The surface that the binder covers on this target, a BFN domain-containing protein from Methanocella, is built from strands, helices and the loops between them. Much of it is nonpolar, with polar groups mixed in and charged side chains on the helices. The binder is a nanobody, a single antibody domain that reaches its target mainly through three loops, CDR1, CDR2 and CDR3. Nothing here was measured in a laboratory: the structures and the binding outcomes are all computational predictions.

Target sequence: MSDYVPVKVRGVYFVSTITGPQAVVFIAADNERMVPIYIGLAEAISIDIALRNETTPRPMTHDLMKSVMDNFNIRIDRIIIDDLDEQVFYARLMLKDTDKEIEIDARPSDCIALAVRMNASIFIDPEIFDKVAVDRKDIEAAGNLEEFFE
Starting nanobody sequence: QVQLVESVGGLVQPGDSLRLSCAASGPTFSRYNFAWFRQVPGKEREFVSHIWFFGFTEYADSVEGRFTISRDSAKRTVYLQMNTLAPEDTAAYYCAAVDASKSQSVDEEYYDSWGQGTLVTVSS

Computed backbone of the complex, before any changes:
């Protein structure tokens, strides 16, 4: 069995592109390199709000999902990002209750939004990490990346 | 600062595939964004594809789904895989580059390095 690499969510950014604003979430195993994952703007806002430990006037979709899981005593056991087709990442959401574990195919954006809210562990295939990781200093120097700020 | 050399293009039939490469020399390949443009004689140069230093790609509507841009840091090379070629794809193709620290819209003045161009002809 390959050893998946544990990662942490480092932040979300706007990316100024030819077709307009896009969003990227960065995850990292160390302080030198980060993996960019392209996500929707709504999902990026959800992740950013959760990272900042902020609340909204009404619960967001991911807040509702957390509430449903909490009320049925369902936990996220782990999230595994282990497939990449061109630029599309695939994730597995591993859910657990007292009796069994269930794997759900899910978007990395939704998995991350839930993981930040529920303090769940995220893992990535090391071959994928090494293939797509970008040096942190190049991210910091880029002129088309903008952090989410109020 | 970055010097760009495109591969030799070619003459192909409709429906064929062709892969262009752009060798980039210079100090900081990892910090550059790259693009492909094309120009039909007598017309304005048009945007084809862009790849950001962090791997995000964008395409003109006319080529989306048929063309794929990619980069290989070890080989310091940018590629354009062109599938399902049609006569309207006939053009001189140009590789372009810009330091990622430059924050502006994609237009010809945004890119500070350009290749010499390579001709791709799709027979009619």
């Amino acid at each position: 069995m390959s050893d998946y690499v544990p990662v942490k969510v480092r932040g979300v950014y706007f990316v100024s592109t030819i077709t307009g604003p896009q969003a990227v979430v960065f995850i990292a195993a160390d302080n030198e390199r980060m993996v960019p994952i392209y996500i929707g703007l709504a999902e990026a806002i959800s992740i950013d709000i959760a990272l900042r430990n902020e609340t909204t006037p009404r619960p967001m979709t991911h807040d509702l999902m957390k509430s449903v899981m909490d009320n049925f005593n369902i936990r996220i056991d782990r999230i595994i990002i282990d497939d990449l087709d061109e630029q599309v990442f695939y994730a597995r959401l591993m859910l657990k209750d007292t009796d069994k574990e269930i794997e759900i195919d899910a978007r990395p954006s939704d998995c991350i939004a839930l993981a930040v809210r529920m303090n769940a562990s995220i893992f990535i295939d090391p071959e994928i990490f090494d293939k797509v990781a970008v040096d942190r200093k190049d991210i910091e120097a880029a002129g088309n990346l903008e952090e989410f700020f109020e | 600062q970055v010097q760009l050399v495109e591969s030799v293009g070619g003459l192909v039939q409709p429906g064929d595939s062709l892969r262009l490469s752009c060798a980039a020399s210079g100090p900081t390949f990892s910090r550059y964004n790259f693009a492909w443009f094309r120009q039909v004689p007598g017309k304005e140069r048009e945007f084809v594809s862009h790849i950001w230093f962090f791997g995000f790609t964008e395409y003109a509507d006319s080529v989306e789904g048929r063309f794929t841009i990619s980069r290989d840091s070890a080989k310091r090379t940018v590629y354009l895989q062109m599938n399902t070629l049609a006569p309207e794809d006939t053009a001189a193709y140009y590789c372009a580059a810009v330091d990622a620290s430059k924050s502006q819209s994609v237009d010809e003045e945004y890119y500070d390095s350009w290749g010499q161009g390579t001709l791709v002809t799709v027979s009619s």

Residues are numbered sequentially along each chain, not by an antibody scheme. In the starting model, CDR2 does most of the work. The binder's Phe54 lies against the target's Val15, Pro36, Tyr38 and Leu145, Phe53 meets Val134, Asp138, Ile139 and Ala142, and Phe56 meets Thr17, Gln22 and Tyr38. From CDR1, Ser30 hydrogen-bonds to the target's Asp138. This design is the first template, and each trial changes the best design so far.

What happens if two CDR2 phenylalanines become leucines, Phe54→Leu and Phe56→Leu, alongside Ser30→Gly in CDR1 and Ser101→Thr in CDR3? The new design is expected to be a stronger binder, and it becomes the template. Leu54 now contacts the target's Phe26, Pro36, Val134 and Ile139, and Leu56 keeps all three of Phe56's partners. Gly30 gives up the hydrogen bond to Asp138, while Thr101 gains contact with Ala141. Leucine is nonpolar like phenylalanine, which may be why the greasy contacts survive, but the four substitutions cannot be separated.

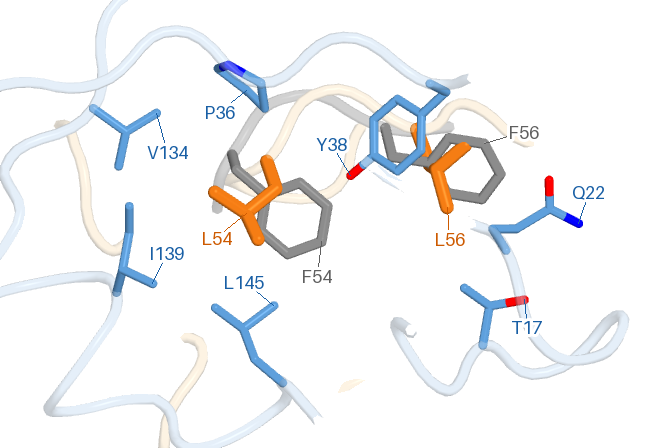
Phe54→Leu and Phe56→Leu on the binder, old side chains gray and new ones orange, near the target's Pro36, Tyr38, Val134 and Ile139 in blue. In every panel, a dashed line is a polar contact in that particular model; a bond that most other predictions lack is treated as absent in the text.

Can the neighboring pair change too, with Trp52→Phe and Phe53→Met? This pair is expected to make a stronger binder, so it carries forward. The contacts do not explain why. Trp52 had touched the target's Val15 and Asn144, whereas Phe52 holds no steady contact in this model. Met53 keeps Val134 and Ile139 and adds Asp138, but loses Ala142.

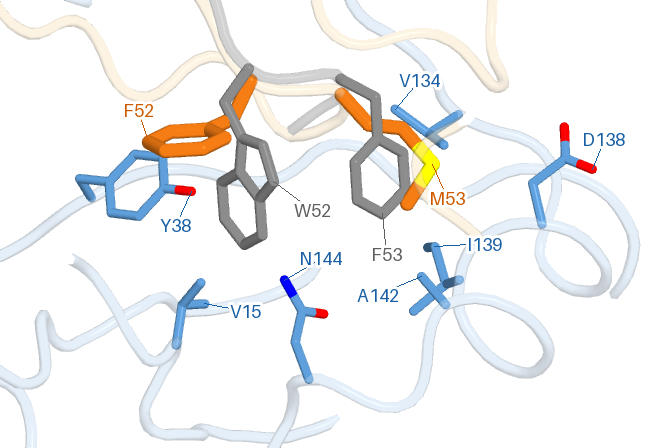
Trp52→Phe and Phe53→Met on the binder, near the target's Val15, Val134, Asp138, Ile139 and Asn144.

Do two of the original residues fit the new template, through Gly30→Ser and Leu56→Phe? With both restored, the design is expected to be a weaker binder, and the template stays as it was. Phe56 meets the same Thr17, Gln22 and Tyr38 as Leu56 did, and Ser30 makes only light contact near Asp138, without its former hydrogen bond. Met53 loses Ile139. These small shifts leave the result largely unexplained.

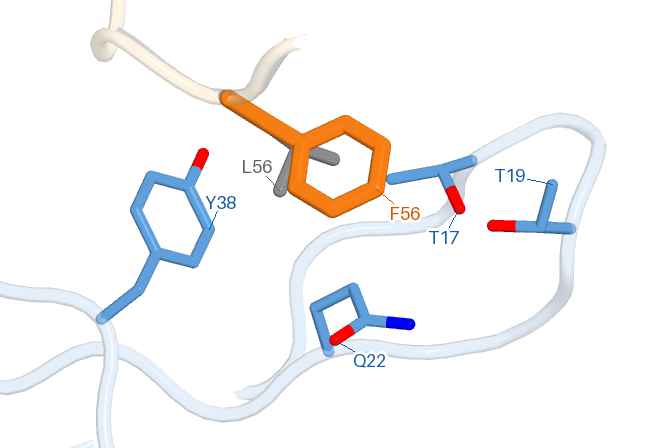
Leu56→Phe on the binder, near the target's Thr17, Thr19, Gln22 and Tyr38.

What if the two leucines give way to rings that carry polar groups, Leu54→Tyr and Leu56→His, with Thr101→Lys in CDR3? The outcome is favorable: the variant is expected to be a stronger binder and is the new template. Tyr54 reaches much further than Leu54, touching the target's Val15, Phe26, Pro36, Tyr38, Val134, Ile139, Asn144 and Leu145, and it hydrogen-bonds to Asn144. His56 keeps Leu56's three partners, and Lys101 stays against Ala142 but leaves Ala141. A likely reason is that tyrosine combines a large aromatic ring with a polar hydroxyl, though the other two substitutions may contribute.

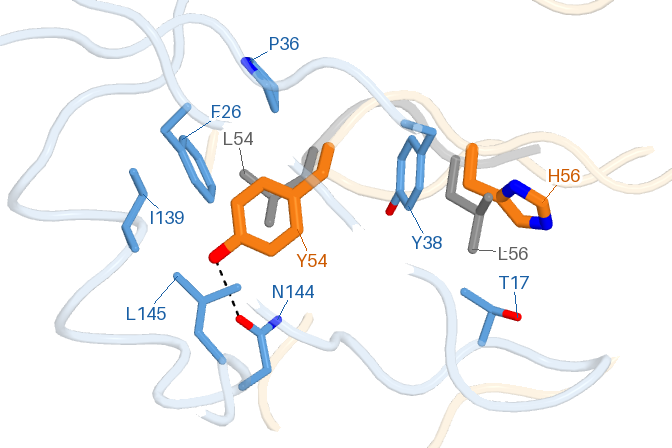
Leu54→Tyr and Leu56→His on the binder, near the target's Phe26, Pro36, Tyr38, Ile139 and Asn144.

How much can CDR2 be reshaped at once, with Ile51→Phe, Phe52→Tyr, Met53→Ala and Tyr54→Ile? This design is expected to be a far weaker binder, and the template is kept. Ile54 retains only Val15 and Ile139 from Tyr54's long list, although its backbone now hydrogen-bonds to Tyr38. Ala53 grazes Val134 where Met53 had met Asp138 and Ala142. Tyr52 has no steady contact, and Phe51 only brushes Gln87. Smaller side chains at 53 and 54 probably leave too little contact, but the trial does not isolate them.

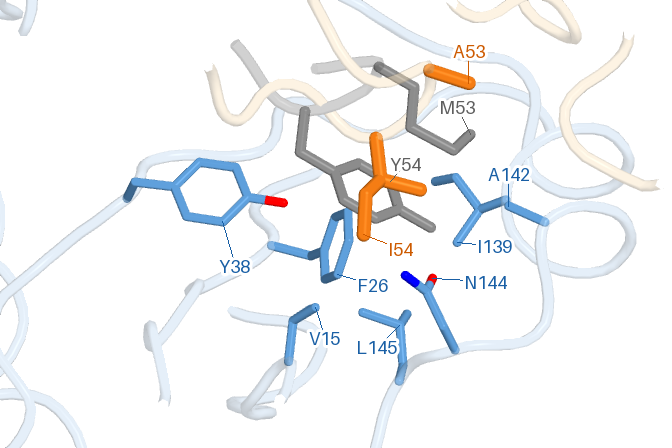
Met53→Ala and Tyr54→Ile on the binder, near the target's Val15, Phe26, Ile139, Ala142 and Asn144.

Would positive charge help, through Gly30→Arg and Tyr54→Arg, with Ser105→Tyr in CDR3? The prediction is a far weaker binder, so none of these substitutions is kept. The model no longer settles on a reliable placement, so there are no new contacts to read. In the template, Tyr54 makes the broad contact, while Gly30 and Ser105 touch the target only lightly. Arg54 would put a charge among mostly nonpolar residues, which may be part of the problem.

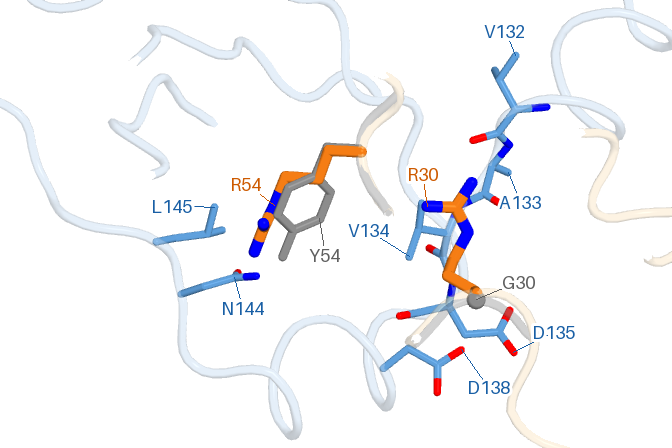
Gly30→Arg and Tyr54→Arg on the binder, laid onto the earlier design's pose, near the target's Ala133, Val134, Asp138 and Asn144.

What does a single hydroxyl do, in Phe52→Tyr alone? It is expected to give a stronger binder, and Tyr52 joins the template. Both residues sit against the target's Thr17 and Ile18, but the tyrosine side chain adds a hydrogen bond to the backbone of Ile18. Gln104 also gains contact with Thr17, while His50 loses Ile18 and Glu58 loses a hydrogen bond to Thr19. With only one substitution made, the gain belongs to it, and the added hydrogen bond is the plausible reason.

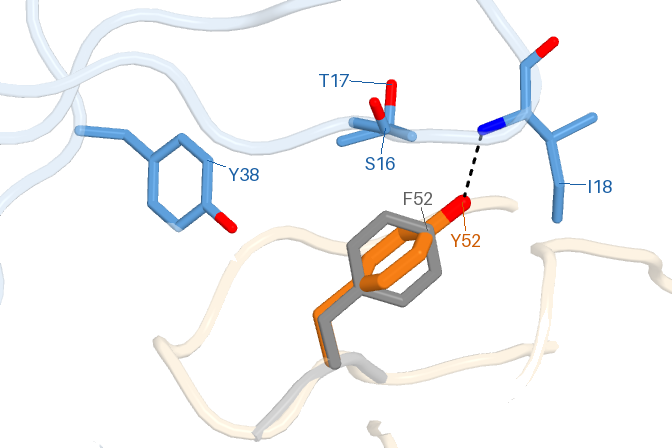
Phe52→Tyr on the binder, near the target's Ser16, Thr17, Ile18 and Tyr38.

Is there room for something bigger next door, in Met53→Trp alone? This one substitution is expected to make a far weaker binder, and the template keeps Met53. Trp53 does find nonpolar partners, Phe26, Pro36, Val134 and Ile139, but it leaves Asp138 and Ala142. Meanwhile Tyr52 loses Thr17 and its hydrogen bond to Ile18, and Tyr54 exchanges Phe26 for Val24. Tryptophan's bulk probably disturbs the neighboring tyrosines.

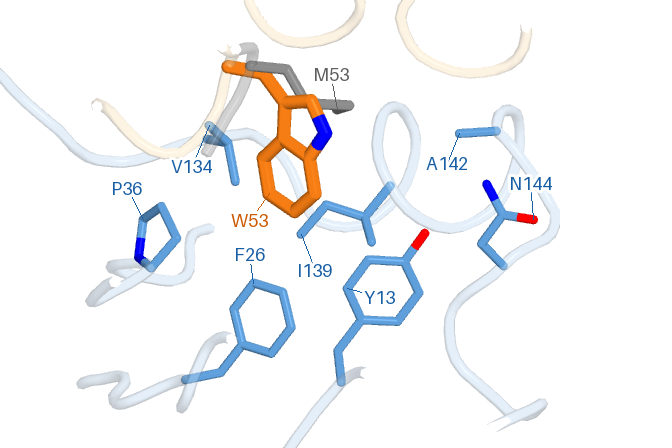
Met53→Trp on the binder, near the target's Phe26, Pro36, Val134, Ile139 and Ala142.

Can other rings stand in for the two tyrosines, with Tyr52→Trp and Tyr54→Phe, plus Met53→Pro and Lys102→Arg? Taken together, these are expected to produce a far weaker binder, and the template is unchanged. No reliable placement emerges. What is at stake is clear from the template: Tyr52's contacts with Thr17 and Ile18, Met53's with Asp138 and Ala142, and Tyr54's broad contact. Lys102 has no steady contact to lose. Phe54 lacks the hydroxyl that lets Tyr54 hydrogen-bond to Asn144, which may contribute.

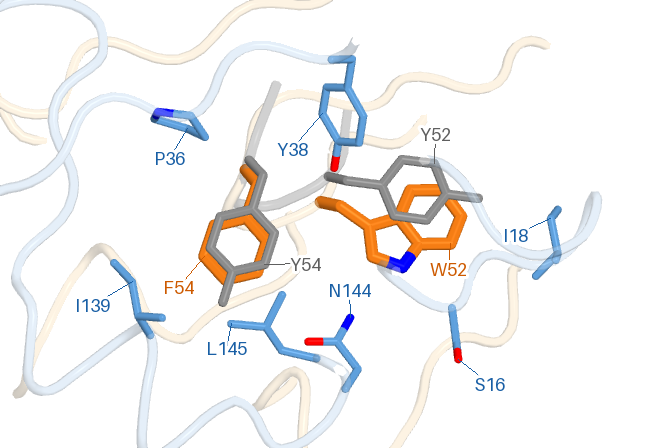
Tyr52→Trp and Tyr54→Phe on the binder, near the target's Ile18, Pro36, Tyr38, Ile139 and Asn144.

Does the arginine in CDR1 matter, if Arg31→Gly is the only substitution? Hardly: the variant is expected to bind about as well as the template, which stays in place. Arg31 lies against the target's Asp138 and Ala141, and Gly31 just grazes Asp138. Thr28, however, gains a hydrogen bond to Asp138, which may make up for the lost contact.

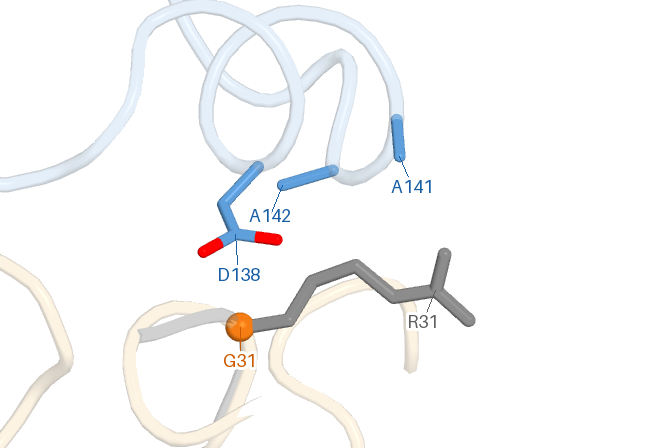
Arg31→Gly on the binder, near the target's Asp138, Ala141 and Ala142.

What about the edges of the patch, with Ile51→Arg in CDR2 and Val106→Ile in CDR3? The pair is expected to be a weaker binder, and the template holds. Ile106 stays against the target's Ile18, just as Val106 did, but Arg51 is reduced to a light touch on Gln87. Elsewhere Met53 loses Asp138, Thr57 loses Gln87 and Gln104 loses Thr17. Replacing a nonpolar side chain with a charged one at 51 may be the cause, though the pair was not split.

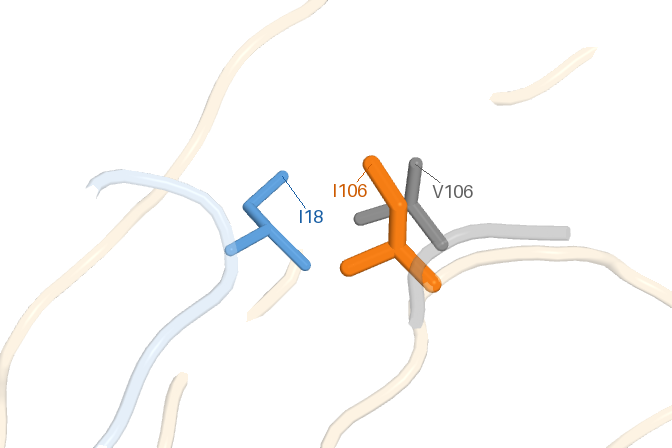
Val106→Ile on the binder, near the target's Ile18.

Could a flexible nonpolar chain replace the key ring, in Tyr54→Met, with Ser105→Asn? The result is expected to be a weaker binder, and Tyr54 remains in the template. Met54 still meets Phe26, Pro36, Tyr38, Ile139 and Leu145, but it loses Val15 and Asn144, including the hydrogen bond. Asn105 touches Ile18 as lightly as Ser105 did. Methionine has no hydroxyl to replace tyrosine's, a likely part of the loss.

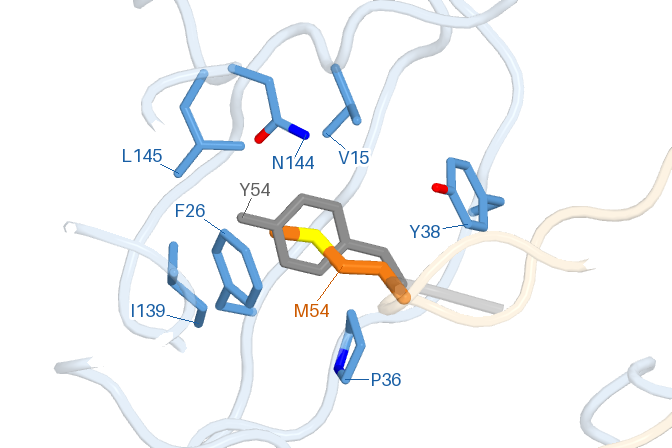
Tyr54→Met on the binder, near the target's Val15, Phe26, Pro36, Ile139 and Asn144.

And a long charged chain, in Tyr54→Lys, with Gly55→Tyr beside it and Thr28→Val in CDR1? This combination is expected to be a far weaker binder and is set aside. The model again gives no dependable placement. In the template, Gly55 hydrogen-bonds to the target's Gln87 through its backbone, and Thr28 only skims Asp138. Lysine's charge seems poorly suited to Tyr54's mostly nonpolar surroundings, but the three substitutions cannot be told apart.

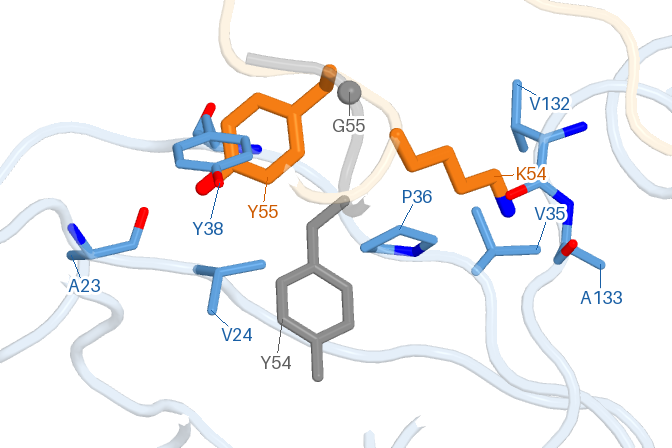
Tyr54→Lys and Gly55→Tyr on the binder, laid onto the earlier design's pose, near the target's Val24, Pro36, Tyr38 and Ala133.

Can more polar side chains serve, with Ile51→Tyr, Tyr52→Gln and Lys101→Gln? The design is expected to be a far weaker binder, and the template stands. Tyr51 actually adds a hydrogen bond to the target's Gln87. Gln52, by contrast, gives up Thr17 and Ile18 for a hydrogen bond to Tyr38, and Gln101 makes only light contact with Ala141 and Ala142. Glutamine has no aromatic ring to replace Tyr52's, which may explain some of the loss.

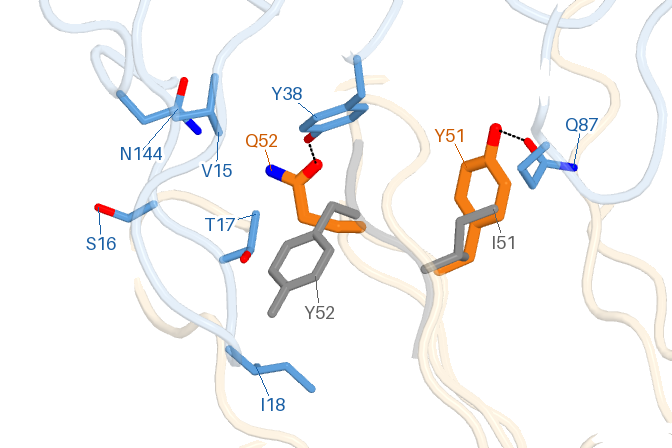
Ile51→Tyr and Tyr52→Gln on the binder, near the target's Thr17, Ile18, Tyr38 and Gln87.

Would compact, branched residues do, in Tyr52→Val and Gly55→Thr? They are expected to give a far weaker binder, and the template does not change. The placement is unreliable once more. Valine is smaller than tyrosine and cannot form its side-chain hydrogen bond to Ile18's backbone, a plausible part of the cause. The effect of Thr55 remains unknown.

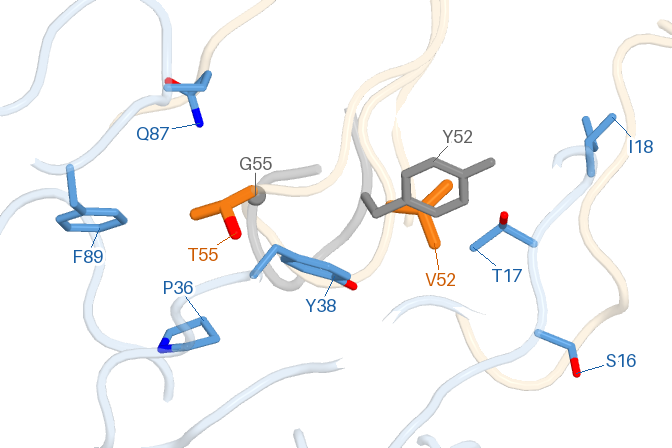
Tyr52→Val and Gly55→Thr on the binder, near the target's Thr17, Ile18, Tyr38 and Gln87.

The best design overall is therefore the template established by Phe52→Tyr. It is expected to be a far stronger binder than the starting nanobody, from which it differs by Gly30, Tyr52, Met53, Tyr54, His56 and Lys101.

Best design sequence: QVQLVESVGGLVQPGDSLRLSCAASGPTFGRYNFAWFRQVPGKEREFVSHIYMYGHTEYADSVEGRFTISRDSAKRTVYLQMNTLAPEDTAAYYCAAVDAKKSQSVDEEYYDSWGQGTLVTVSS

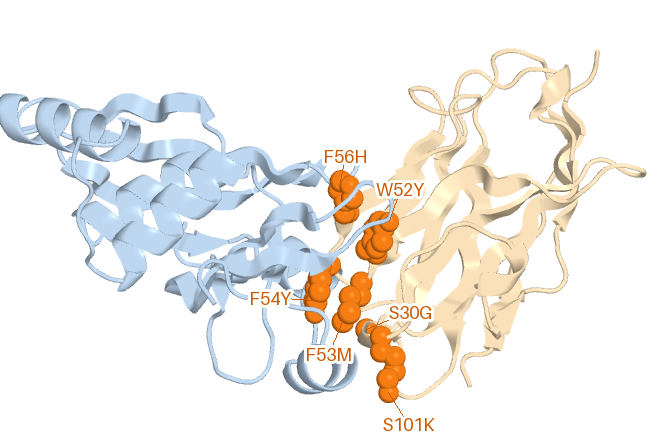
The whole complex, with the target in pale blue, the binder in pale orange, and the side chains that differ from the starting design as orange spheres.

What does this target want from a binder? The predictions favor a CDR2 centered on two tyrosines. Position 54 calls for a large aromatic ring with a hydroxyl, able to cover the nonpolar patch from Val15 to Leu145 and hydrogen-bond to Asn144. Isoleucine, methionine, phenylalanine, arginine and lysine all appear there in weaker designs, though always with other substitutions. Position 52 also favors tyrosine, against Thr17 and Ile18. Its advantage over phenylalanine is isolated, while the cases against tryptophan, glutamine and valine are not.

Between them, position 53 suits a midsized, flexible methionine. Tryptophan alone is predicted to be very costly, and alanine and proline appear only in far weaker combinations. Ile51 and Gly55 are best left alone, since every design that changes them is predicted to be weaker, although never with that change by itself. His56 and Lys101 arrived together with Tyr54, so their own value is uncertain, and Arg31 looks dispensable. Above all, the predictions advise against placing charge at position 54, crowding position 53, or giving up the tyrosine at position 52.